Side-chain substitutions in an antibody Fv modelled against a Rhodanobacteraceae integrase

The target, a Rhodanobacteraceae integrase or possibly one domain of it, has the sequence: MTLRKPHSGKYLRPASEIALQSEQRLHKSLVRIGNDAAHYLRCFRTAHGRQLALNRVNAGIYVWTEAVWEHAPNRFQTMRKKRYTEHQPRIATLEANAARLYKGNPADYWCFPTLGDLDAFTDWYKAL

The starting design is an antibody Fv with these heavy and light variable domains: VH: EVQLQQSGPELVKPGASVKMSCKASGYTITGYSMHWVKQKPGQGLEWIGYIIPNTGDTKYNEKFKGKATLTSDKSSSTAYMELSSLTSEDSAVYYCARDSPLEYWGQGTLVTVSA VL: DIVMTQSPATLSVTPGDRVSLSCRASQSVGRFLHWYRQKSHESPRLLIKYATKLESGIPSRFSGSGSGSDFTLSINSVEPEDVGVYYCQNDYSVELTFGSGTKLEIK

The two are predicted to dock like this:
């Protein structure tokens, strides 16, 4: 990951190419929420109000969702990275930007191998 | 514009192997899977498997394990399928297609296995 | 394995007819069901994705319905260019499976 120097003189990790492509697809499919100034996270909601957050700095497609593992189609089983119980700490940026994914709620963390997997997951998730 | 250009037709003898290619253009192949589909003359479509060029991960239909081998070369944006120990049952058109749903398809590679 | 059953195997129609093609899955696939058309000597072409979503560039006379295990592709006024074989396909699990196809012919 190559660091870029912003106008403030501090380095920020640039978003990976695949994370930027993922963000563009999510923008077309979901409702953008949260603070546009958050560099490392892009957050969205479905029309039904479920939240999703994209991690922008990882080399890959890493996504936070509400706790839905038990209901997910089998094709996504190997893409499950970590399940958080309501008590487990997690990245603080979620609190202000996608509160349903933050501590106090259970949440799931996913790694999608391809943009096609992200699209298939998003289509399923938004229907919940 | 997304395009998948497949290698030309192959006439091969039983017991031989053949390796065909699928060259992708108009997109970055590392973000997508590449699927392969078999179609015997006058018959339906049969899924062979996929490769994820970014990681090299593959998945195969159980029927084609040991028959088909999927590889890719990220630098040339090309996916490959090798068929081994050919028999007349392998005579078919073989398609590559990007992702699922299979939105973009190559033109097909005809393989004819003849004594 | 999820078995996809298509009916009828062949459908002979007159231009302007309204037609429906059936696809049934041996177990629920939710909305993970896609429709393709293959014209003679051509590659298949995606028509409908996720049971009901019309692919960009496909005429509005095509539509899809259903969820779970029973799905329908409809053409509300068949045109001569619609001749071909129609396949349904699921990707609910890692392995993809196709139906056997429905051949659409003009009388």
């Amino acid at each position: 990951m190559t660091l870029r120097k912003p106008h403030s003189g501090k380095y920020l990790r640039p978003a990976s190419e695949i994370a930027l492509q993922s963000e563009q697809r999510l923008h077309k499919s979901l409702v953008r929420i949260g603070n546009d100034a958050a560099h490392y996270l892009r957050c969205f909601r479905t029309a039904h109000g479920r939240q999703l957050a994209l991690n922008r700095v990882n080399a890959g497609i890493y996504v936070w969702t509400e706790a839905v593992w038990e209901h997910a189609p089998n094709r996504f089983q190997t893409m499950r990275k970590k399940r958080y119980t309501e008590h487990q700490p997690r990245i603080a940026t979620l609190e202000a930007n996608a509160a349903r994914l933050y501590k106090g709620n259970p949440a799931d963390y996913w790694c999608f191998p391809t943009l096609g997997d992200l699209d298939a997951f998003t289509d399923w998730y938004k229907a919940l | 514009e997304v395009q998948l250009q497949q290698s030309g037709p192959e006439l091969v003898k039983p017991g031989a192997s053949v390796k065909m290619s699928c060259k992708a253009s108009g997109y970055t192949i590392t973000g997508y899977s590449m699927h392969w589909v078999k179609q015997k003359p006058g018959q339906g479509l049969e899924w062979i498997g996929y490769i994820i060029p970014n990681t090299g991960d593959t998945k195969y239909n159980e029927k084609f394990k040991g028959k088909a081998t999927l590889t890719s070369d990220k630098s040339s944006s090309t996916a490959y399928m090798e068929l081994s120990s050919l028999t007349s049952e392998d005579s078919a058109v073989y398609y590559c297609a990007r992702d699922s749903p299979l939105e973009y398809w190559g033109q097909g590679t005809l393989v004819t296995v003849s004594a | 394995d999820i078995v996809m059953t298509q009916s009828p195997a062949t459908l002979s129609v007159t231009p302007g007819d309204r037609v429906s093609l059936s696809c049934r899955a041996s177990q629920s696939v939710g909305r993970f069901l896609h429709w393709y058309r293959q014209k003679s000597h051509e590659s298949p072409r995606l028509l409908i994705k996720y049971a009901t979503k019309l692919e960009s560039g496909i005429p509005s006379r095509f539509s899809g319905s259903g969820s779970g295990s029973d799905f329908t592709l409809s053409i509300n006024s068949v045109e001569p260019e619609d001749v071909g074989v129609y396949y349904c396909q699921n990707d609910y699990s890692v392995e993809l499976t196709f139906g056997s196809g429905t051949k659409l012919e003009i009388k």

The site is largely helical, taking in target Glu17 to Arg25, Ala72 to Met79 and Pro113 to Ala127. Residues are numbered sequentially along each chain, without an antibody numbering scheme, and those called heavy or light belong to the binder. All structures and binding outcomes described here come from computation, and none has been measured.

In the starting model, heavy Gly31 and Tyr32 of CDR-H1 meet target Leu115, and the tyrosine also hydrogen bonds to target Arg25. Light Phe32 lies against target Pro73, Arg75, Phe76, Ala120 and Trp124. Light Arg31 and Lys53 form salt bridges with target Asp123, as light Asp91 does with target Arg75.

The first candidate, heavy p.Tyr32Ala/light p.Tyr50Phe, sharply lowers predicted affinity relative to the starting design. It yields no reliable bound structure, so only the original contacts offer guidance. Alanine cannot reproduce the hold of heavy Tyr32 on target Arg25 and Leu115, whereas phenylalanine keeps the ring that light Tyr50 rests against target Ala120 and Asp123. The heavy-chain change is chemically the more drastic, but the pair does not separate their effects. Neither is retained.

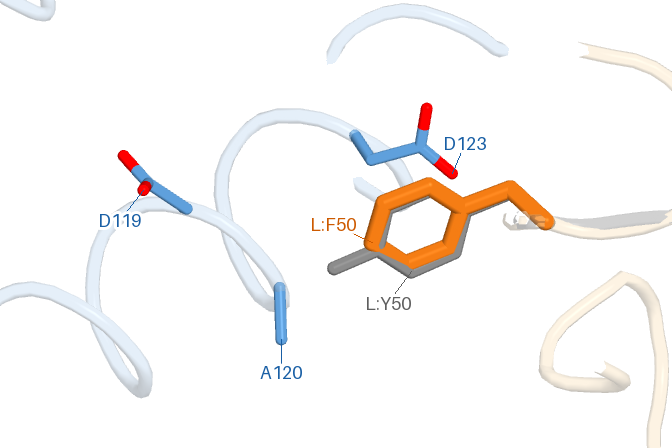
Light p.Tyr50Phe is laid onto the earlier pose near target Asp119, Ala120 and Asp123, with the old side chain gray, the new one orange and target residues blue. Dashes in these pictures mark polar contacts in a single prediction; a bond that most other predictions lack is treated as absent in the text.

With light p.Phe32Glu, predicted binding comes out far weaker than for the starting design, which remains the best design so far. The complex cannot be modelled with confidence. The original ring, in CDR-L1, fills a mostly nonpolar patch that includes target Pro73, Phe76 and Trp124. A carboxylate there would probably shed water with too little in return, despite the nearby target Arg75.

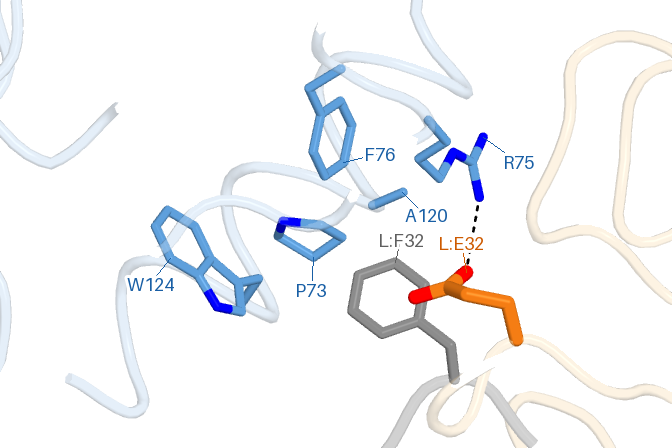
Light p.Phe32Glu is shown with target Pro73, Arg75, Phe76, Ala120 and Trp124.

Heavy p.Ser33Asn/light p.Tyr92Leu may render the binder far less potent, by prediction, than the best design so far. Again no dependable pose emerges. Heavy Ser33 only grazes target Thr114, while light Tyr92, in CDR-L3, covers target Pro73 and shares a backbone hydrogen bond with target Arg75. Losing an aromatic face against proline could be costly, although the asparagine may equally be responsible. Both are dropped.

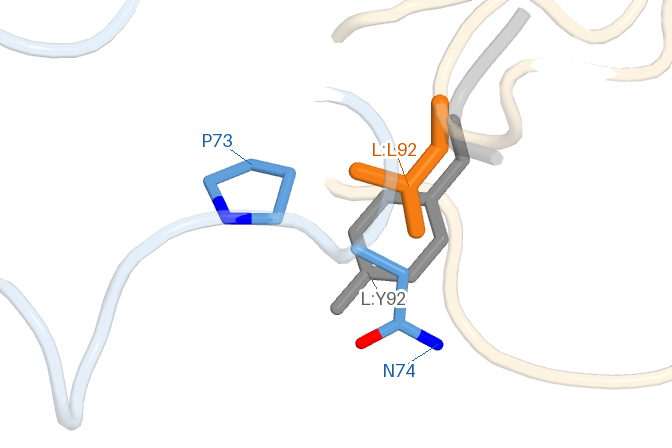
Light p.Tyr92Leu is superposed on the earlier pose beside target Pro73 and Asn74.

On its own, heavy p.Ser33Leu greatly reduces predicted affinity and is discarded. The slight contact between the serine and target Thr114 does not account for so large a loss, and there is no trustworthy model of the new complex. One possibility is that a branched hydrophobic group is poorly suited to the polar surroundings.

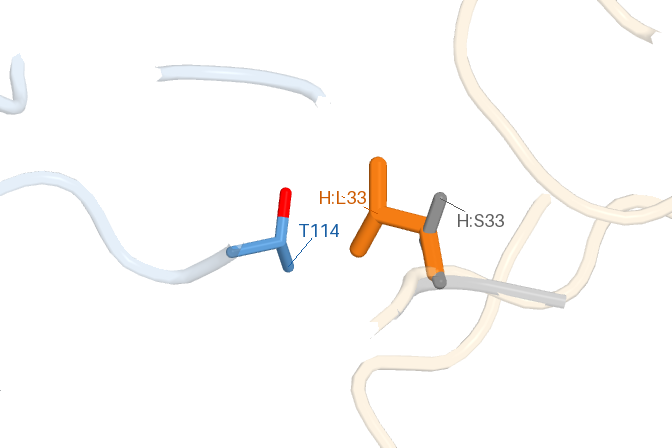
Heavy p.Ser33Leu is placed on the earlier pose next to target Thr114.

With heavy p.Ser100Asp, computed binding is much weaker than for the best design so far, and the starting sequence stands. This CDR-H3 serine makes only glancing contact with target Arg75. An aspartate might seem a natural partner for that arginine, but no credible bound arrangement results. Target Asp117 and heavy Asp99 are also nearby, so a further negative charge may be repelled, or there may simply be too little room.

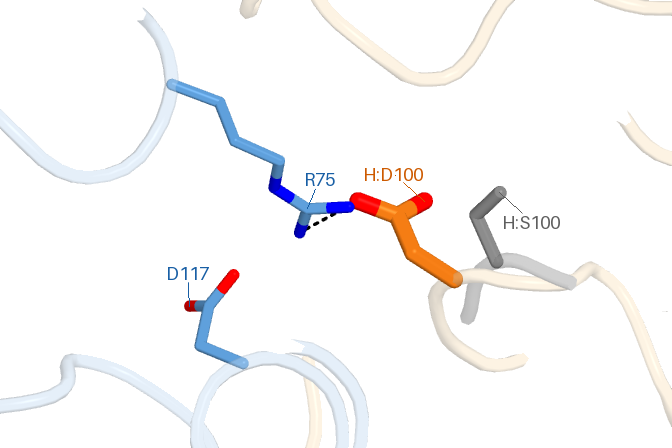
Heavy p.Ser100Asp is shown with target Arg75 and Asp117.

Light p.Phe32Tyr is predicted to make the binder less potent than the best design so far. The tyrosine keeps the contacts of the phenylalanine and adds a hydrogen bond to the backbone of target Ala120. That bond may not repay the cost of burying a hydroxyl group. Together with the glutamate result, this suggests that the patch prefers a nonpolar occupant, and phenylalanine stays.

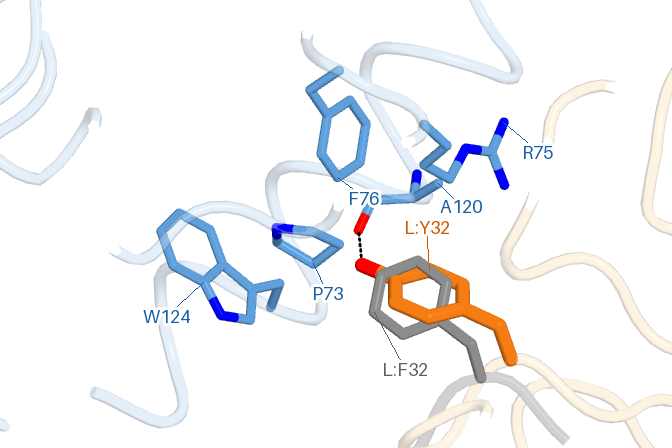
Light p.Phe32Tyr is shown among target Pro73, Arg75, Phe76, Ala120 and Trp124.

Heavy p.Ser33Arg/light p.Ser93Asn raises predicted affinity, and this candidate becomes the best design so far. Heavy Arg33 forms a salt bridge with target Asp117, although it also approaches the like charge of target Arg75. Light Asn93 hydrogen bonds to target Asn74, which the serine had only brushed. Meanwhile, heavy Asp99 gains a hydrogen bond to target Thr114, and heavy Ile52 loses its contact with that residue. A long, flexible cation can reach an acidic partner in a way that leucine and asparagine cannot, which may explain the contrast at heavy position 33. The gain nevertheless belongs to the pair, and both substitutions are carried forward.

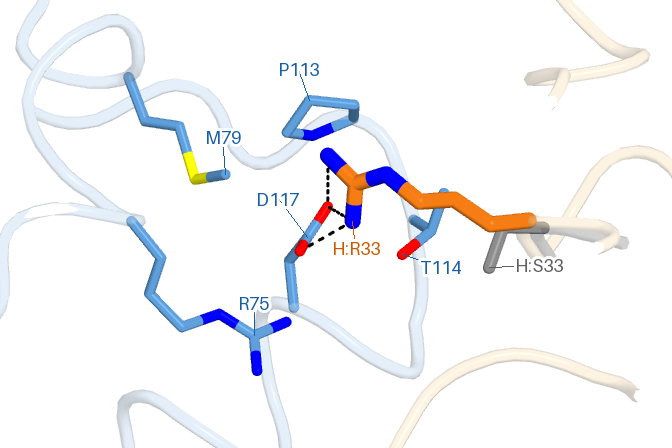
Heavy p.Ser33Arg is shown with target Arg75, Met79, Pro113, Thr114 and Asp117.

With light p.Arg31Gln/p.Phe32Met, predicted binding is about equal to that of the best design so far. Light Gln31 gives up the salt bridge to target Asp123 and merely skims target Ala127. Light Met32 covers less of the patch than the ring did, retaining target Pro73 and Phe76. Elsewhere, heavy Ser100 gains a backbone hydrogen bond with target Arg75, and light Asp91 settles against the same arginine. These gains may offset the losses, and methionine preserves the nonpolar character of the position. The pair is not adopted.

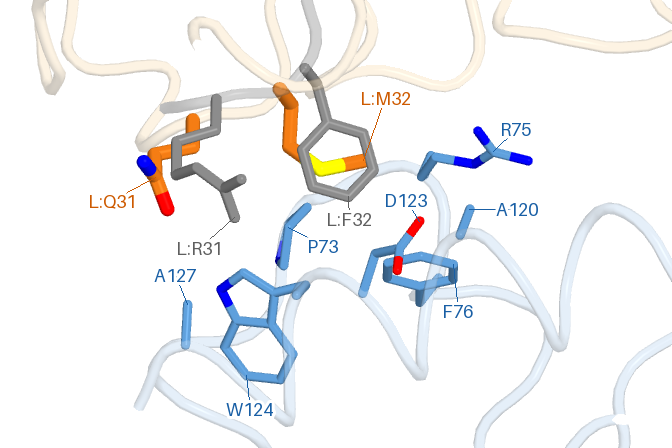
Light p.Arg31Gln/p.Phe32Met is shown with target Pro73, Arg75, Phe76, Ala120, Asp123, Trp124 and Ala127.

Light p.Asn93Gln leaves the binder about as potent, in the calculation, as the best design so far. The longer amide loses the hydrogen bond to target Asn74 and only lightly meets that residue and target Arg75, while light Asp91 picks up a backbone hydrogen bond with the arginine. Either this compensates or the original bond contributes little. Asparagine is kept.

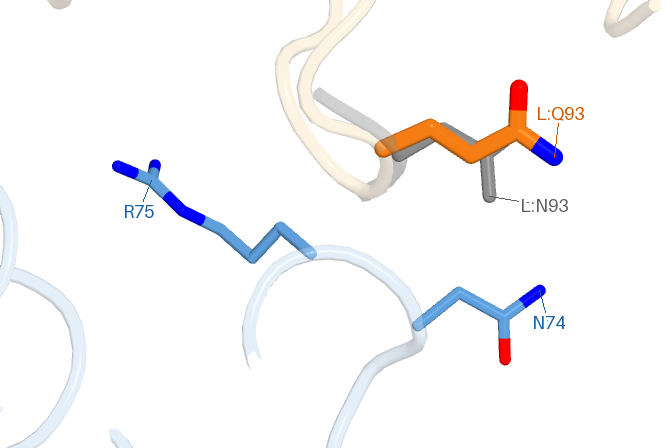
Light p.Asn93Gln is shown beside target Asn74 and Arg75.

Light p.Asp91Arg/p.Tyr92Leu lowers predicted affinity by a wide margin and is set aside. Light Arg91 still lies against target Arg75, but a salt bridge has become an encounter between positive charges. Light Leu92 keeps the contact with target Pro73 and the backbone bond to target Arg75, yet loses target Asn74. Light Arg31 also loses its salt bridge to target Asp123, while heavy Ile52 returns to target Thr114. Charge reversal is a plausible cause, but the leucine has now appeared in two poorly performing candidates and may share responsibility.

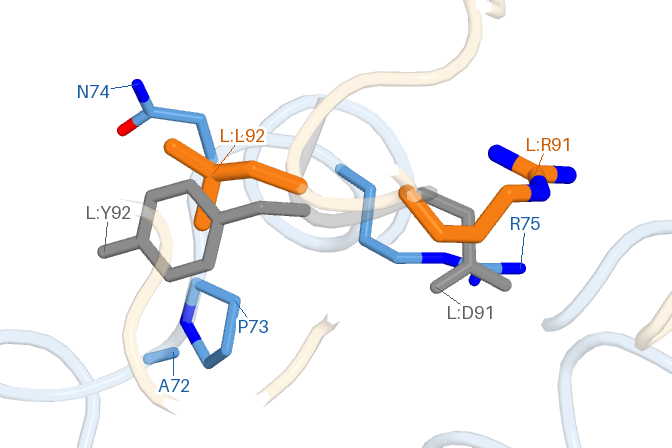
Light p.Asp91Arg/p.Tyr92Leu is shown with target Ala72, Pro73, Asn74 and Arg75.

With heavy p.Tyr32Lys, modelled binding falls far below that of the best design so far, and the tyrosine is retained. Both the hydrogen bond to target Arg25 and the contact with target Leu115 disappear, leaving a positive charge beside the arginine. At target Thr114, heavy Asp99 loses its hydrogen bond and heavy Ile52 regains contact. Repulsion probably compounds the loss of the aromatic ring.

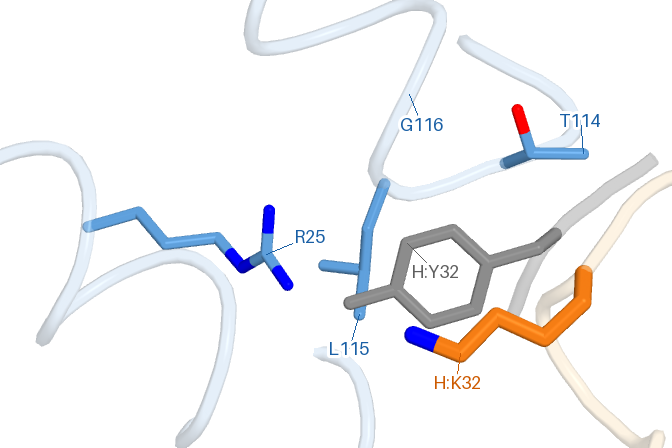
Heavy p.Tyr32Lys is shown with target Arg25, Thr114, Leu115 and Gly116.

Heavy p.Leu102Phe is expected to render the binder more potent, and it joins the best design so far. Neither leucine nor phenylalanine makes a persistent contact with the target from this CDR-H3 position, so the contacts do not explain the improvement. The larger ring might support the loop or the pairing of the two domains, but that is conjecture.

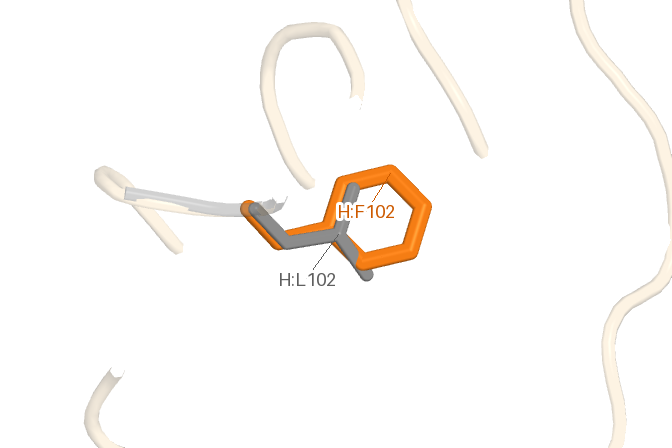
Heavy p.Leu102Phe is shown with no target residue close enough to be drawn.

Heavy p.Ser100Gln lowers predicted affinity and is not kept. Like serine, glutamine makes only marginal contact with target Arg75, and it adds a faint one with target Gly116. The extra length thus secures no firm interaction. Since both an acidic and a neutral replacement fare worse, this position may favor a small side chain.

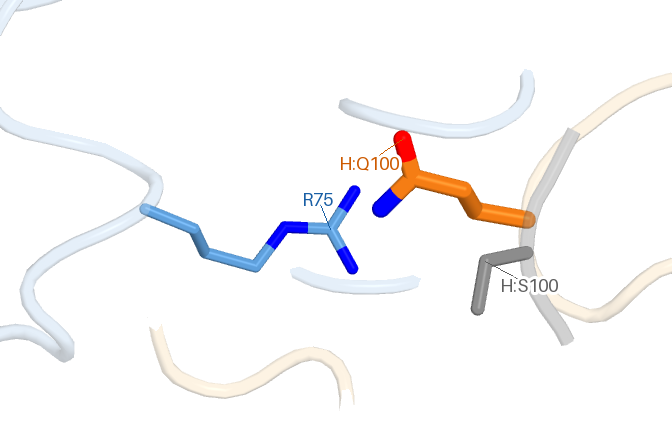
Heavy p.Ser100Gln is shown beside target Arg75.

With heavy p.Gly31Leu, predicted binding comes out stronger than for the best design so far, and the substitution is carried forward. Glycine offered only a backbone hydrogen bond with target Leu115. Leucine preserves that bond and adds side-chain contact with target Ile18 and Leu115. The benefit probably comes from covering hydrophobic surface that glycine left unused.

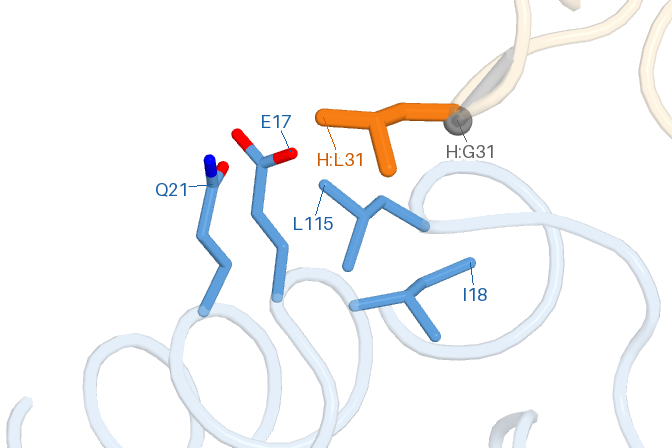
Heavy p.Gly31Leu is shown with target Glu17, Ile18, Gln21 and Leu115.

Heavy p.Tyr32Leu is predicted to leave the binder less potent than the best design so far, and is not adopted. Leucine maintains contact with target Leu115 but cannot hydrogen bond to target Arg25. Heavy Asp99 no longer sits close to the like charge of target Asp117, yet any relief appears insufficient. The loss is milder than with lysine, consistent with tyrosine supplying both nonpolar contact and a hydrogen bond, of which leucine keeps only the former.

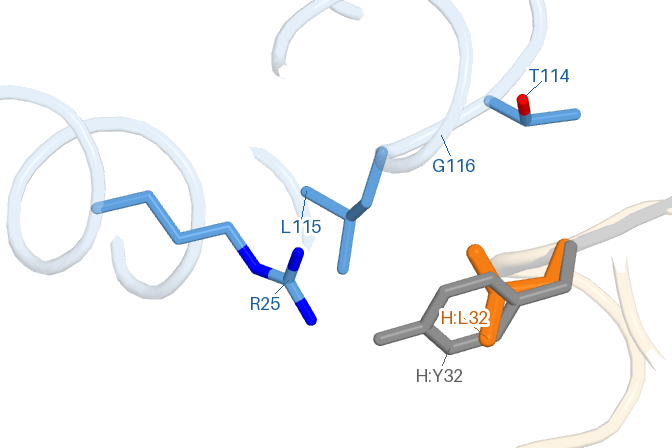
Heavy p.Tyr32Leu is shown with target Arg25, Thr114, Leu115 and Gly116.

The best design overall combines heavy p.Gly31Leu/p.Ser33Arg/p.Leu102Phe with light p.Ser93Asn. Its interface is modelled with confidence, and its predicted binding is far stronger than at the start.

Its sequences are: VH: EVQLQQSGPELVKPGASVKMSCKASGYTITLYRMHWVKQKPGQGLEWIGYIIPNTGDTKYNEKFKGKATLTSDKSSSTAYMELSSLTSEDSAVYYCARDSPFEYWGQGTLVTVSA VL: DIVMTQSPATLSVTPGDRVSLSCRASQSVGRFLHWYRQKSHESPRLLIKYATKLESGIPSRFSGSGSGSDFTLSINSVEPEDVGVYYCQNDYNVELTFGSGTKLEIK

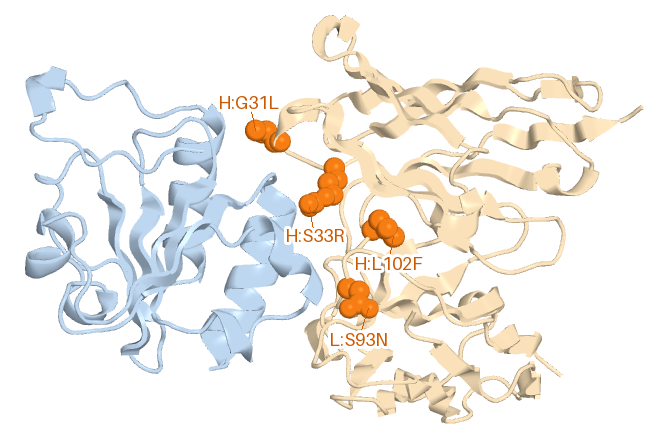
The whole final complex is shown with the target pale blue, the binder pale orange and the side chains that differ from the start as orange spheres.

The predictions favor a binder that covers two hydrophobic regions of the target and respects the charges around them. At target Ile18 and Leu115, they favor leucine at heavy position 31 and a tyrosine at heavy 32 that also bonds to target Arg25. At target Pro73, Phe76 and Trp124, they favor a nonpolar residue at light 32, with phenylalanine the best supported. Heavy Arg33 facing target Asp117 and light Asn93 facing target Asn74 are favored as a pair, and heavy Phe102 helps for reasons the contacts do not reveal.

Light Asp91 opposite target Arg75 and light Tyr92 over target Pro73 appear worth preserving, although neither was changed alone. The salt bridge from light Arg31 to target Asp123 seems more negotiable. The predictions disfavor polar groups at light 32, lysine or leucine at heavy 32, leucine at heavy 33, and aspartate or glutamine in place of the small serine at heavy 100.